# Changing a minibinder against a Clostridium MarR regulator

The target is a MarR family transcriptional regulator from Clostridium.

Target sequence: MNDSCDSIGKYISILYRLSGTYFAREFKKLNIGSGQYMFLAFLYNHEGINQEELSNYLSIDKGTTAKALKKLEDEGYISRVQDEKDRRAYRVFITPKGMSIKEEFFSILRGWNDNLINELKPEEIQTLKTLLKKLILLNIQEDFHG

Starting binder: SRRRRRRFLRNIFEIFKEEFAKQGLKDLNDEDEEKFINDPEFFFKLVDELIEAGVSPEELWFIVILYLKYFSNQ

In silico complex, binder last:
């Protein structure tokens, strides 16, 4: 890596790739793949959601959603139940096994953040958070269509 | 896509409304919903209020990412 590169975007890209490596390693210990953990994270707070609604929430096509849920179901973390009022629909629930790993699951997420800020003072953390939010707000309102 | 964005953001708002009630915070109303859908700064304000009330940032993080994704892609 070229130390003379002053691009903030390059540092953000590197941190993002490092986070991907961390999450892949840590979630593998729970038999959760890179394409699956977002579904489980969402479900911990939204049990009983319709599978189609979940696909829409995550903006992930129905086929990919079904595959991810199938893998989580095979591992025993979720169950799918046909909706009694609409038999074409499936509702998704967290199983007891899925609930038993909830704390470890979220500790992996916290672990990335903890490692990231470990050597920062509280005021540095607040400043960084404020600046990152500002950058997000400025760029999300400019339409990244291309 | 504007119709889909609005529907999705409204569904996220209902999650926030339920969580605000659970935490004993103010009741969010239709005016708050309109701000939520149209103003990411207001969205971040509500996120900060939930975190300050004790909600885990990690539990909110995926909702934040999804909000921003729908807002930026439309």
């Amino acid at each position: 890596m070229n130390d003379s590169c002053d691009s903030i975007g390059k540092y953000i890209s590197i941190l993002y790739r490092l986070s991907g490596t961390y999450f892949a390693r840590e979630f593998k210990k729970l038999n959760i793949g890179s394409g699956q953990y977002m579904f489980l994270a969402f479900l911990y707070n939204h049990e009983g959601i319709n599978q189609e609604e979940l696909s829409n929430y995550l903006s992930i096509d129905k086929g990919t959603t079904a595959k991810a849920l199938k893998k989580l179901e095979d591992e025993g973390y979720i169950s799918r139940v046909q909706d009694e009022k609409d038999r074409r629909a499936y509702r998704v629930f967290i199983t007891p096994k899925g609930m038993s790993i909830k704390e470890e699951f979220f500790s992996i997420l916290r672990g990335w953040n903890d490692n990231l800020i470990n050597e920062l003072k509280p005021e540095e953390i607040q400043t960084l958070k404020t600046l990152l939010k500002k950058l997000i707000l400025l760029n999300i309102q400019e339409d990244f269509h291309g | 896509s504007r119709r889909r964005r609005r529907r999705f953001l409204r569904n996220i708002f209902e999650i926030f409304k339920e969580e605000f009630a659970k935490q004993g915070l103010k009741d969010l109303n239709d005016e708050d919903e309109e701000k939520f859908i149209n103003d990411p700064e207001f969205f971040f304000k509500l996120v900060d209020e939930l975190i300050e009330a004790g909600v885990s940032p990690e539990e909110l993080w995926f909702i934040v990412i999804l909000y921003l994704k729908y807002f930026s892609n439309q």

Nothing here was measured in a lab: the structures and the effect of every change are computed predictions.

## Trial 1: F62Y

What happens when Phe62, in the binder's fourth helix, gains a hydroxyl through F62Y?

Result: The change is predicted to diminish binding, and the starting design remains the baseline. Phe62 nestles among the target's Tyr37, Met38, Ala41 and Leu109. This largely nonpolar pocket may have no room or partner for a hydroxyl, but the variant cannot be placed reliably, so its contacts are unknown.

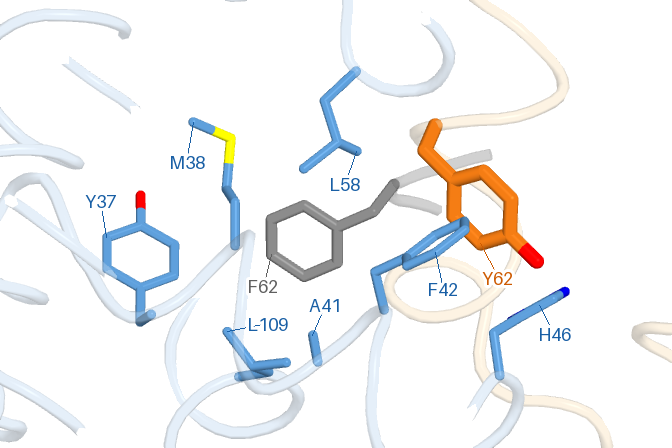
F62Y is shown near target Tyr37, Met38, Ala41 and Leu109, with the old side chain gray, the new one orange and target residues blue. Each close-up shows one of several predicted models, with close polar atoms joined by dashes; the text counts only contacts that most of the models share.

## Trial 2: F44W

How does the binder take a larger ring in its third helix, F44W?

Result: It is expected to be a much weaker binder, and the baseline stays. Phe44 lies against the target's Lys133, Ile136 and Leu137. Tryptophan's double ring may be too bulky there, although the modelled complex is too uncertain to show it.

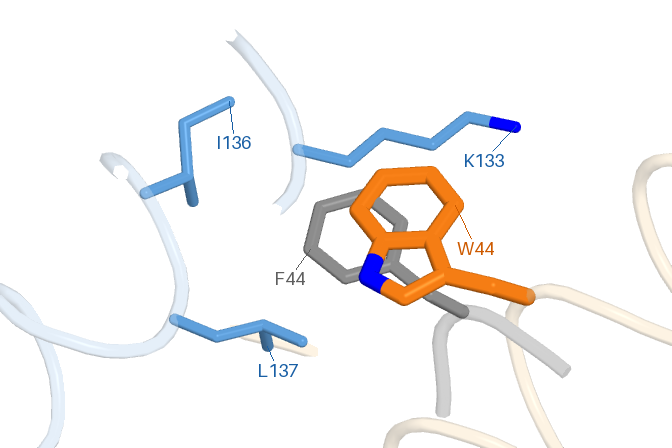
F44W is shown with target Lys133, Ile136 and Leu137.

## Trial 3: E19K

What does reversing a charge in the first helix, E19K, do?

Result: The variant outperforms the baseline in silico and replaces it. Glu19 had no consistent partner, whereas Lys19 hydrogen-bonds to the target's Asn45, plausibly helped by its longer reach. The binder's Trp61 and Ile63 also pick up target Leu109 and Asn45, respectively, while its Pro40 loses Leu137 and its Leu66 loses Tyr57.

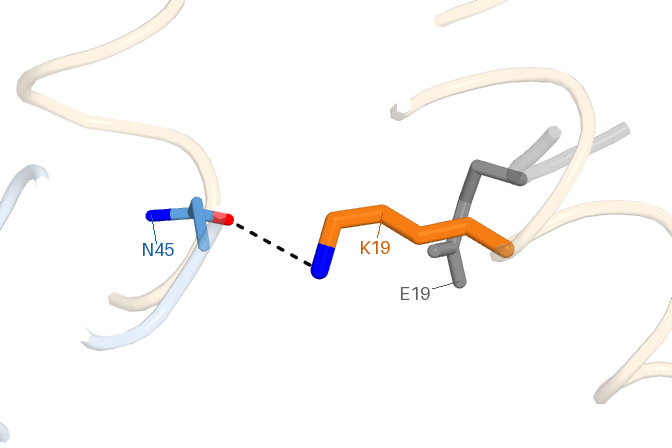
E19K is shown with target Asn45.

## Trial 4: E41Y, E58M and S72N

How do E41Y in the third helix and E58M and S72N in the fourth fare together?

Result: By the model, this design is less likely to bind, so none is kept. Tyr41 and Asn72 make fuller contact with the target's Leu137 and Ile140, respectively. Met58 retains target Leu109 and Arg110, but loses glutamate's contact with Phe106 and its salt bridge to Arg110. The three effects cannot be separated.

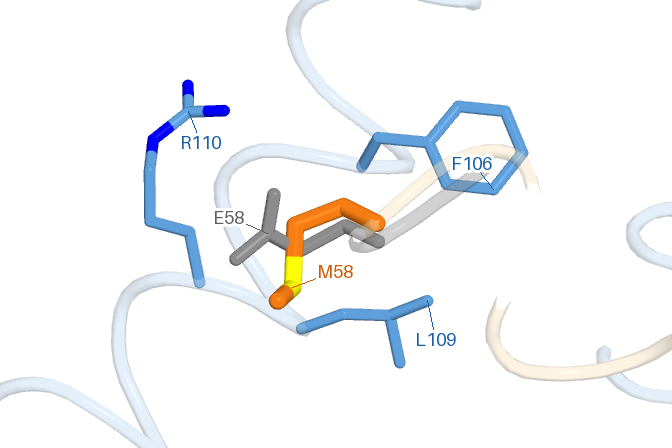
E58M is shown with target Phe106, Leu109 and Arg110.

## Trial 5: S72R

What about a long, charged side chain near the binder's C-terminus, S72R?

Result: Predicted binding is essentially unchanged, and the baseline stands. Ser72 only grazes the target's Ile140 and Asp143, while arginine rests against both. Extra contact here apparently adds little.

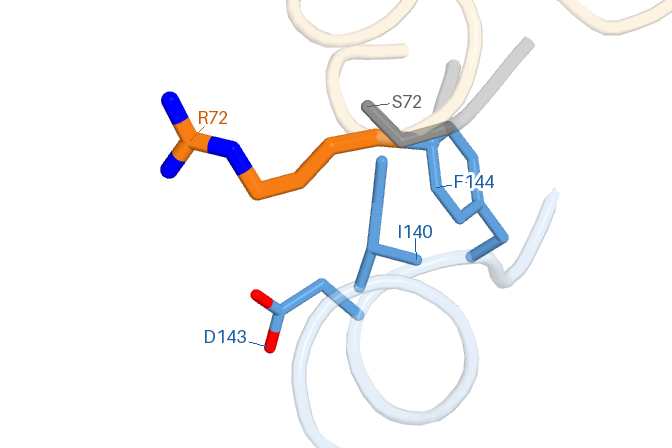
S72R is shown with target Ile140, Asp143 and Phe144.

## Trial 6: N11G and E58F

What follows from pairing N11G in the first helix with E58F in the fourth?

Result: The pair is predicted to boost binding and enters the baseline. Gly11 gives up asparagine's hydrogen bond to the target's Tyr57. Phe58 forfeits the salt bridge but covers target Phe106, Leu109, Arg110 and now Asn113. Elsewhere, binder Phe8 gains target Asn56, and Ser72 settles against Ile140. A ring plausibly suits the partly greasy surface under position 58, though neither change is tested alone.

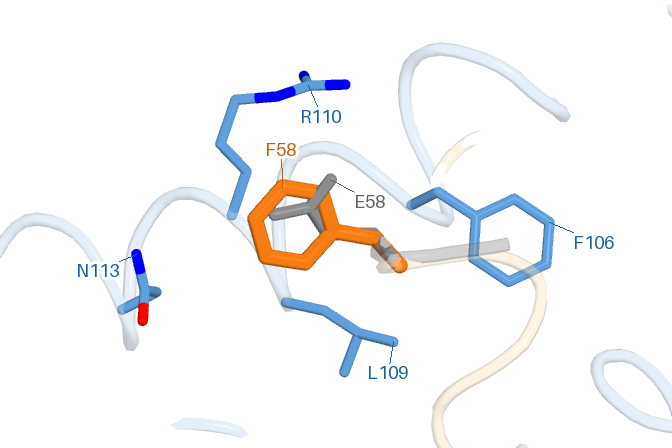
E58F is shown with target Phe106, Leu109, Arg110 and Asn113.

## Trial 7: I15L and Y70K

Where does the design stand with I15L in the first helix and Y70K in the fourth?

Result: It underperforms in silico, and both changes are dropped. Leu15 meets the target's Phe42 and His46 just as isoleucine did. Lys70 keeps hydrogen bonds to target Ser59 and the Asn56 backbone, but loses tyrosine's packing and backbone hydrogen bond with Tyr57. That loss may matter, or leucine may fit differently despite having the same neighbors.

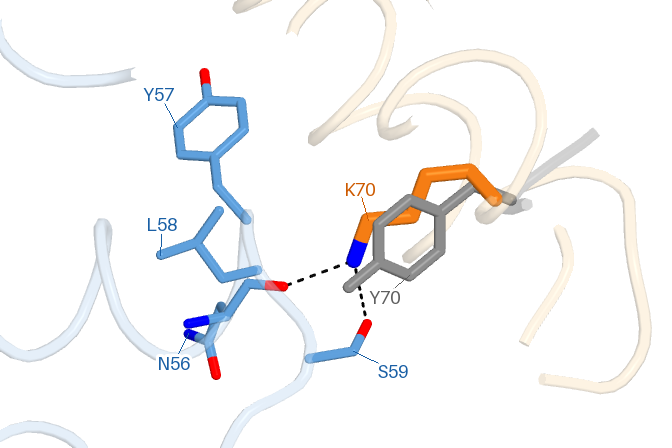
Y70K is shown with target Asn56, Tyr57, Leu58 and Ser59.

## Trial 8: P40Q

What is the effect of replacing a proline in the third helix, P40Q?

Result: A weaker binder is expected, so proline stays. Pro40 touches the target's Leu137 and Ile140, but glutamine reaches only Leu137, and binder Leu68 loses target Ile136. A compact, rigid ring probably suits this nonpolar patch better than a flexible amide.

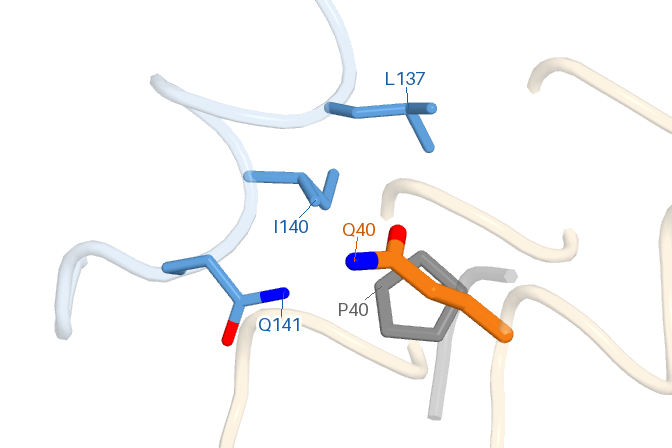
P40Q is shown with target Leu137, Ile140 and Gln141.

## Trial 9: Y70Q and F71L

What if Y70Q and F71L remove two neighboring rings from the fourth helix?

Result: The design is about as likely to bind as before, by the model, and the baseline holds. Tyr70 lay against the target's Tyr57 and hydrogen-bonded to Ser59 and the backbones of Asn56 and Tyr57. Gln70 keeps none of this, and Leu71 only brushes target Ile140, where phenylalanine rested. The contacts do not explain why this costs so little, and they caution against blaming trial 7 on losing tyrosine alone.

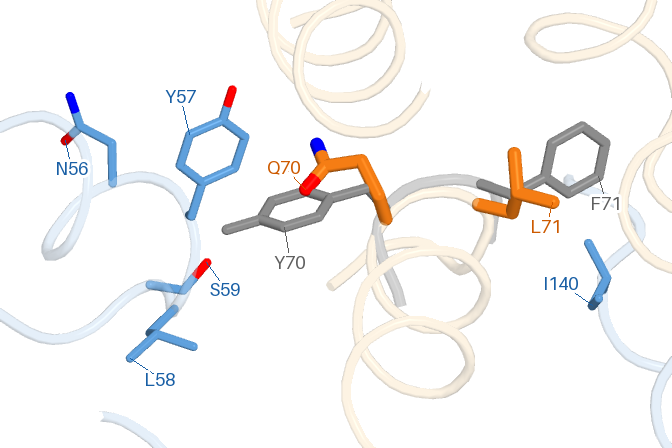
Y70Q and F71L are shown with target Asn56, Tyr57, Ser59 and Ile140.

## Trial 10: F8L, I12L and L68V

How does the binder respond to three nonpolar swaps, F8L and I12L in the first helix and L68V in the fourth?

Result: By the model, it is more likely to bind, and all three carry forward. Leu8 keeps the target's Tyr57 while releasing Asn56, and Leu12 sits against Tyr57, which isoleucine hardly reached. Val68 contacts target Ile140, where leucine met Ile136. Binder Tyr70 loses its hydrogen bond to the Asn56 backbone. Two leucines may fit around Tyr57 more snugly, but the credit belongs to the set.

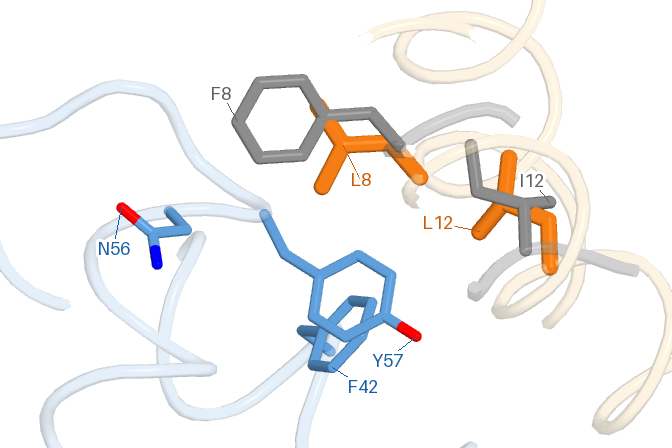
F8L and I12L are shown with target Phe42, Asn56 and Tyr57.

## Trial 11: E59L and I63L

What comes of two leucines in the fourth helix, E59L and I63L?

Result: Together they are predicted to diminish binding and are set aside. Leu59 keeps a backbone hydrogen bond to the target's Asn45 and contact with Phe106, but cannot form glutamate's salt bridge to Lys102. Leu63 still meets target Phe42 and Asn45. Farther away, binder Leu8 and Leu12 lose Tyr57, and Trp61 loses Trp112, suggesting a shifted fit that either change could cause.

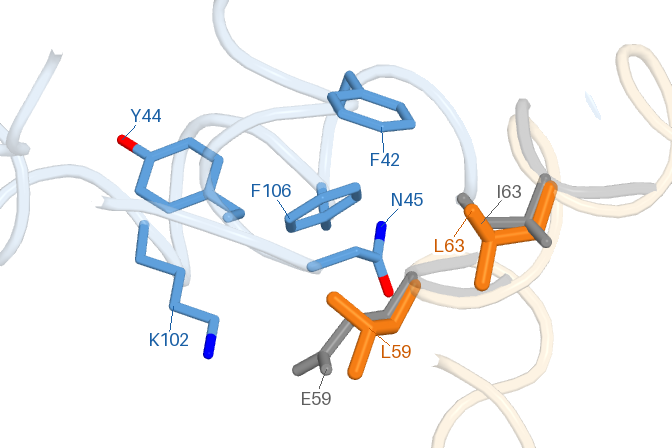
E59L and I63L are shown with target Phe42, Asn45, Lys102 and Phe106.

## Trial 12: E59K and I63F

And if the same positions take a positive charge and a ring, E59K and I63F?

Result: The variant underperforms by a wide margin in silico, leaving the baseline in place. Lys59 forms a salt bridge with the target's Glu103 but sits near the like charge of Lys102. Phe63 keeps isoleucine's neighbors, target Phe42 and Asn45, while binder Leu12 loses Tyr57 and Phe58 loses Phe106. Repulsion and crowding may both contribute.

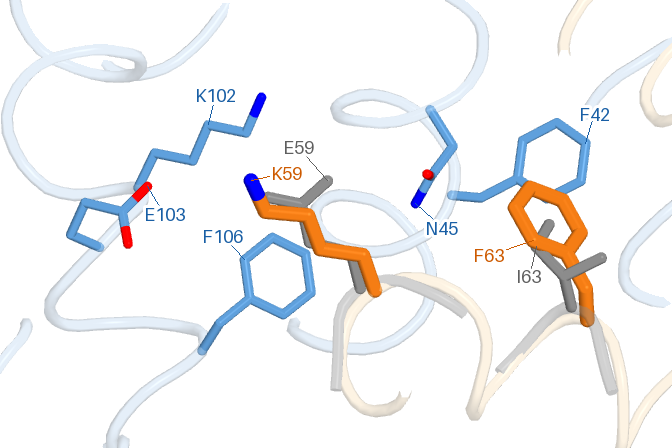
E59K and I63F are shown with target Phe42, Asn45, Lys102, Glu103 and Phe106.

## Trial 13: L8W and I63Y

What do aromatic side chains in the first and fourth helices, L8W and I63Y, bring?

Result: This is expected to be a far weaker binder, and neither change is kept. Trp8 abandons the target's Tyr57 and just skims Asn56. Tyr63 leaves target Phe42 and Asn45 to hydrogen-bond with His46. Binder Lys19 loses its packing against Asn45, and Glu59 loses its backbone hydrogen bond to that residue. The larger side chains may be displacing their helices.

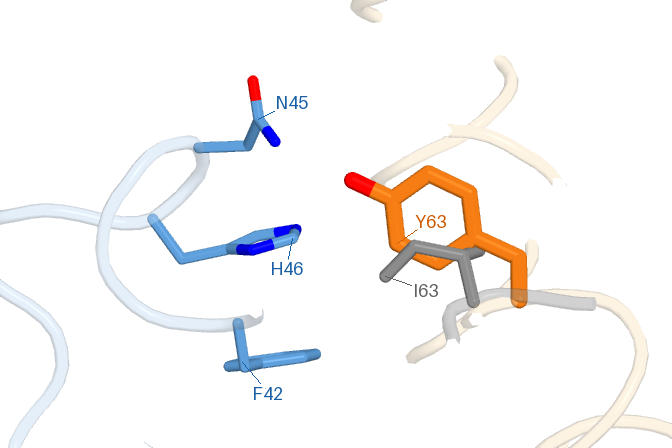
I63Y is shown with target Phe42, Asn45 and His46.

## Trial 14: L66A

What happens when L66A shortens a side chain in the fourth helix?

Result: The design is less likely to bind, by the model, so the baseline stays. Leu66 contacts the target's Phe42 and Leu58, while alanine touches Tyr57 instead. Binder Arg4 gains a hydrogen bond to target Asn56 and Leu12 reaches Phe42, but Ile15 loses Phe42 and Trp61 loses Trp112. With these neighbors, the rearrangement seems not to make up for the missing leucine.

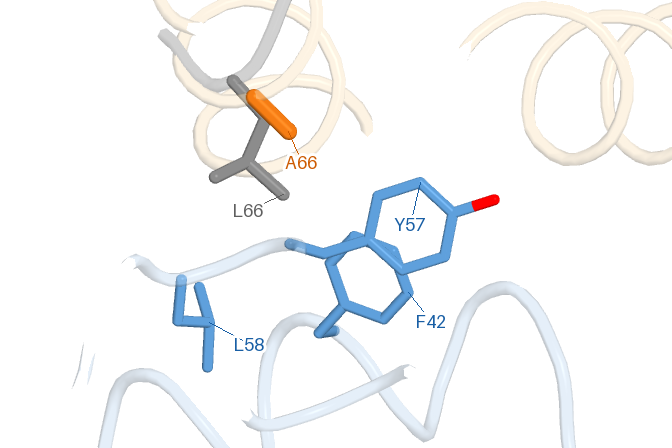
L66A is shown with target Phe42, Tyr57 and Leu58.

## Trial 15: L66A and Y70I

How does L66A fare alongside Y70I, one helical turn away?

Result: The combination is predicted to boost binding and becomes the baseline. Ala66 now keeps the target's Phe42, though not Leu58. Ile70 leans on target Tyr57 without tyrosine's hydrogen bond to its backbone. The new Arg4 and Leu12 contacts of trial 14 recur, and binder Ile15 retains Phe42.

Only Y70I separates this design from that one, so it makes the difference when Ala66 is present. Perhaps the two smaller side chains let the helix settle more comfortably. Whether Y70I would help alone is untested.

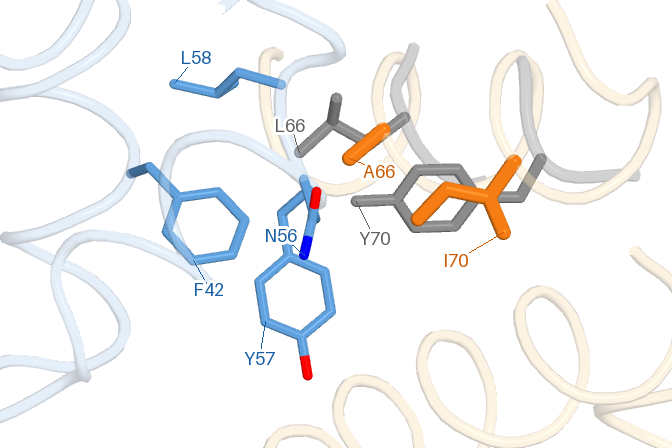
L66A and Y70I are shown with target Phe42, Asn56, Tyr57 and Leu58.

## Trial 16: K19Q and F58E

What if two earlier sites are revisited with K19Q and F58E?

Result: The design underperforms in silico, so Lys19 and Phe58 remain. Gln19 loses lysine's hold on the target's Asn45. Glu58 touches target Phe106, Leu109 and Arg110, but loses Asn113 and forms no salt bridge, while binder Glu59 loses its bridge to Lys102. This agrees with trials 3 and 6 without showing which change costs more.

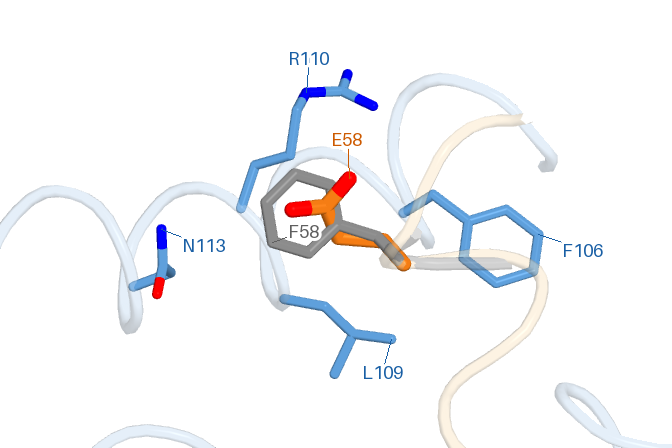
F58E is shown with target Phe106, Leu109, Arg110 and Asn113.

## Trial 17: S56D, E59Q and F71A

What is the net effect of S56D in a binder loop with E59Q and F71A in the fourth helix?

Result: No appreciable shift in binding is predicted, and the baseline is retained. Asp56 forms a salt bridge with the target's Arg110, where serine had no regular partner. Gln59 loses the bridge to target Lys102, and Ala71 scarcely reaches Ile140. These effects may cancel, or each may be small.

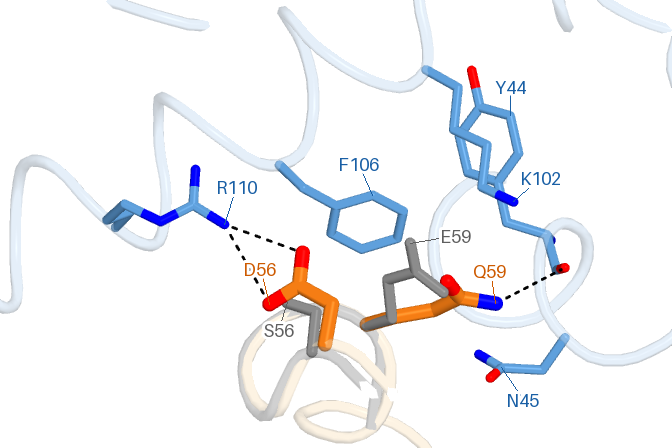
E59Q and S56D are shown with target Asn45, Lys102, Phe106 and Arg110.

## Trial 18: E59Q

What does E59Q do by itself?

Result: It performs on a par with the baseline in silico and is not adopted. Glutamine keeps the backbone hydrogen bond to the target's Asn45 and the contact with Phe106, losing only the Lys102 salt bridge. That bridge therefore seems dispensable, and its loss alone is unlikely to explain trials 11 and 12.

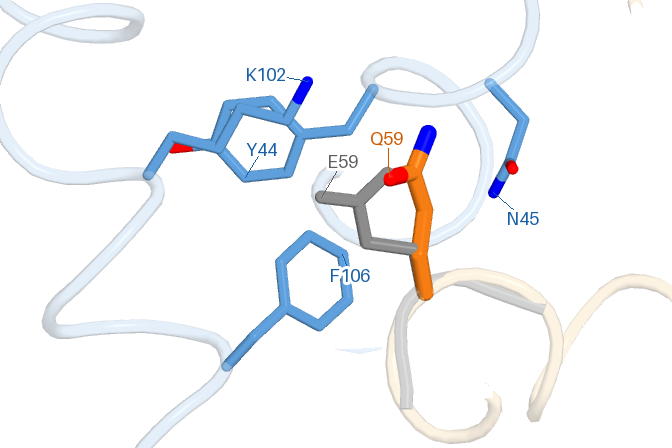
E59Q is shown with target Asn45, Lys102 and Phe106.

## Trial 19: I63W

What does the largest side chain do at binder position 63, in I63W?

Result: The variant is expected to be a weaker binder, and isoleucine stays. Trp63 keeps the target's Phe42 and Asn45, adds His46 and hydrogen-bonds to the Phe42 backbone. However, binder Leu12 loses target Phe42, and Phe44 loses Lys133. Every design replacing Ile63 does worse, suggesting that its branched shape matters, though only tryptophan is tested alone.

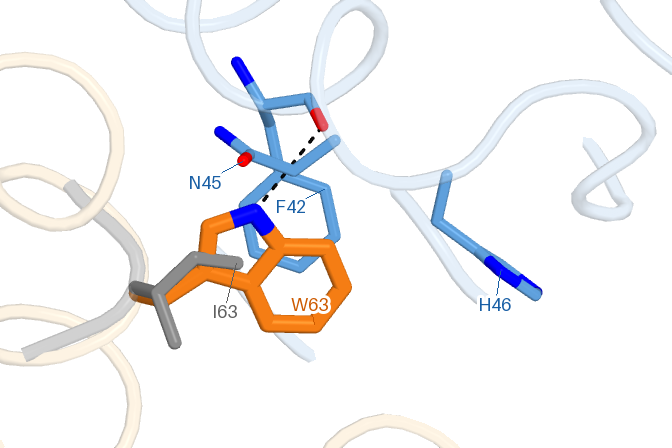
I63W is shown with target Phe42, Asn45 and His46.

## What this target wants from a binder

The best design comes from trial 15 and is expected to be a much stronger binder than the start, with a confidently modelled interface. It carries F8L, N11G, I12L, E19K, E58F, L66A, L68V and Y70I.

Final binder: SRRRRRRLLRGLFEIFKEKFAKQGLKDLNDEDEEKFINDPEFFFKLVDELIEAGVSPFELWFIVIAYVKIFSNQ

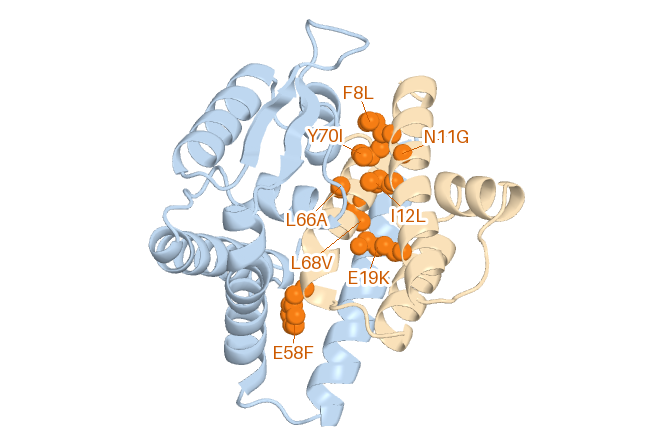
The whole final complex is shown with the target pale blue, the binder pale orange and the side chains that differ from the start as orange spheres.

The predictions favor closely fitted nonpolar side chains. In the fourth helix, they want Phe62 in the pocket formed by the target's Tyr37, Met38, Ala41 and Leu109, and Ile63 against Phe42 and Asn45. In the third, Phe44 and Pro40 cover the target stretch from Lys133 to Ile140. Binder Leu8, Leu12 and Ile70 gather around target Tyr57, and Phe58 lies across Leu109, Arg110 and Asn113, although these four arrive with other changes.

Among polar residues, the clearest predicted gain is Lys19 reaching the target's Asn45. Binder position 59 accepts glutamate or glutamine, and positions 71 and 72 appear tolerant.

The predictions argue against a hydroxyl on Phe62, a larger ring at 44, glutamine at 40, aromatic bulk at 63, and alanine at 66 while Tyr70 remains. Lysine at 59 and tryptophan at 8 are suspect, but appear only alongside changes at 63. An added hydrogen bond or salt bridge does not by itself signal better predicted binding, so each change needs judging by the fit of the whole interface.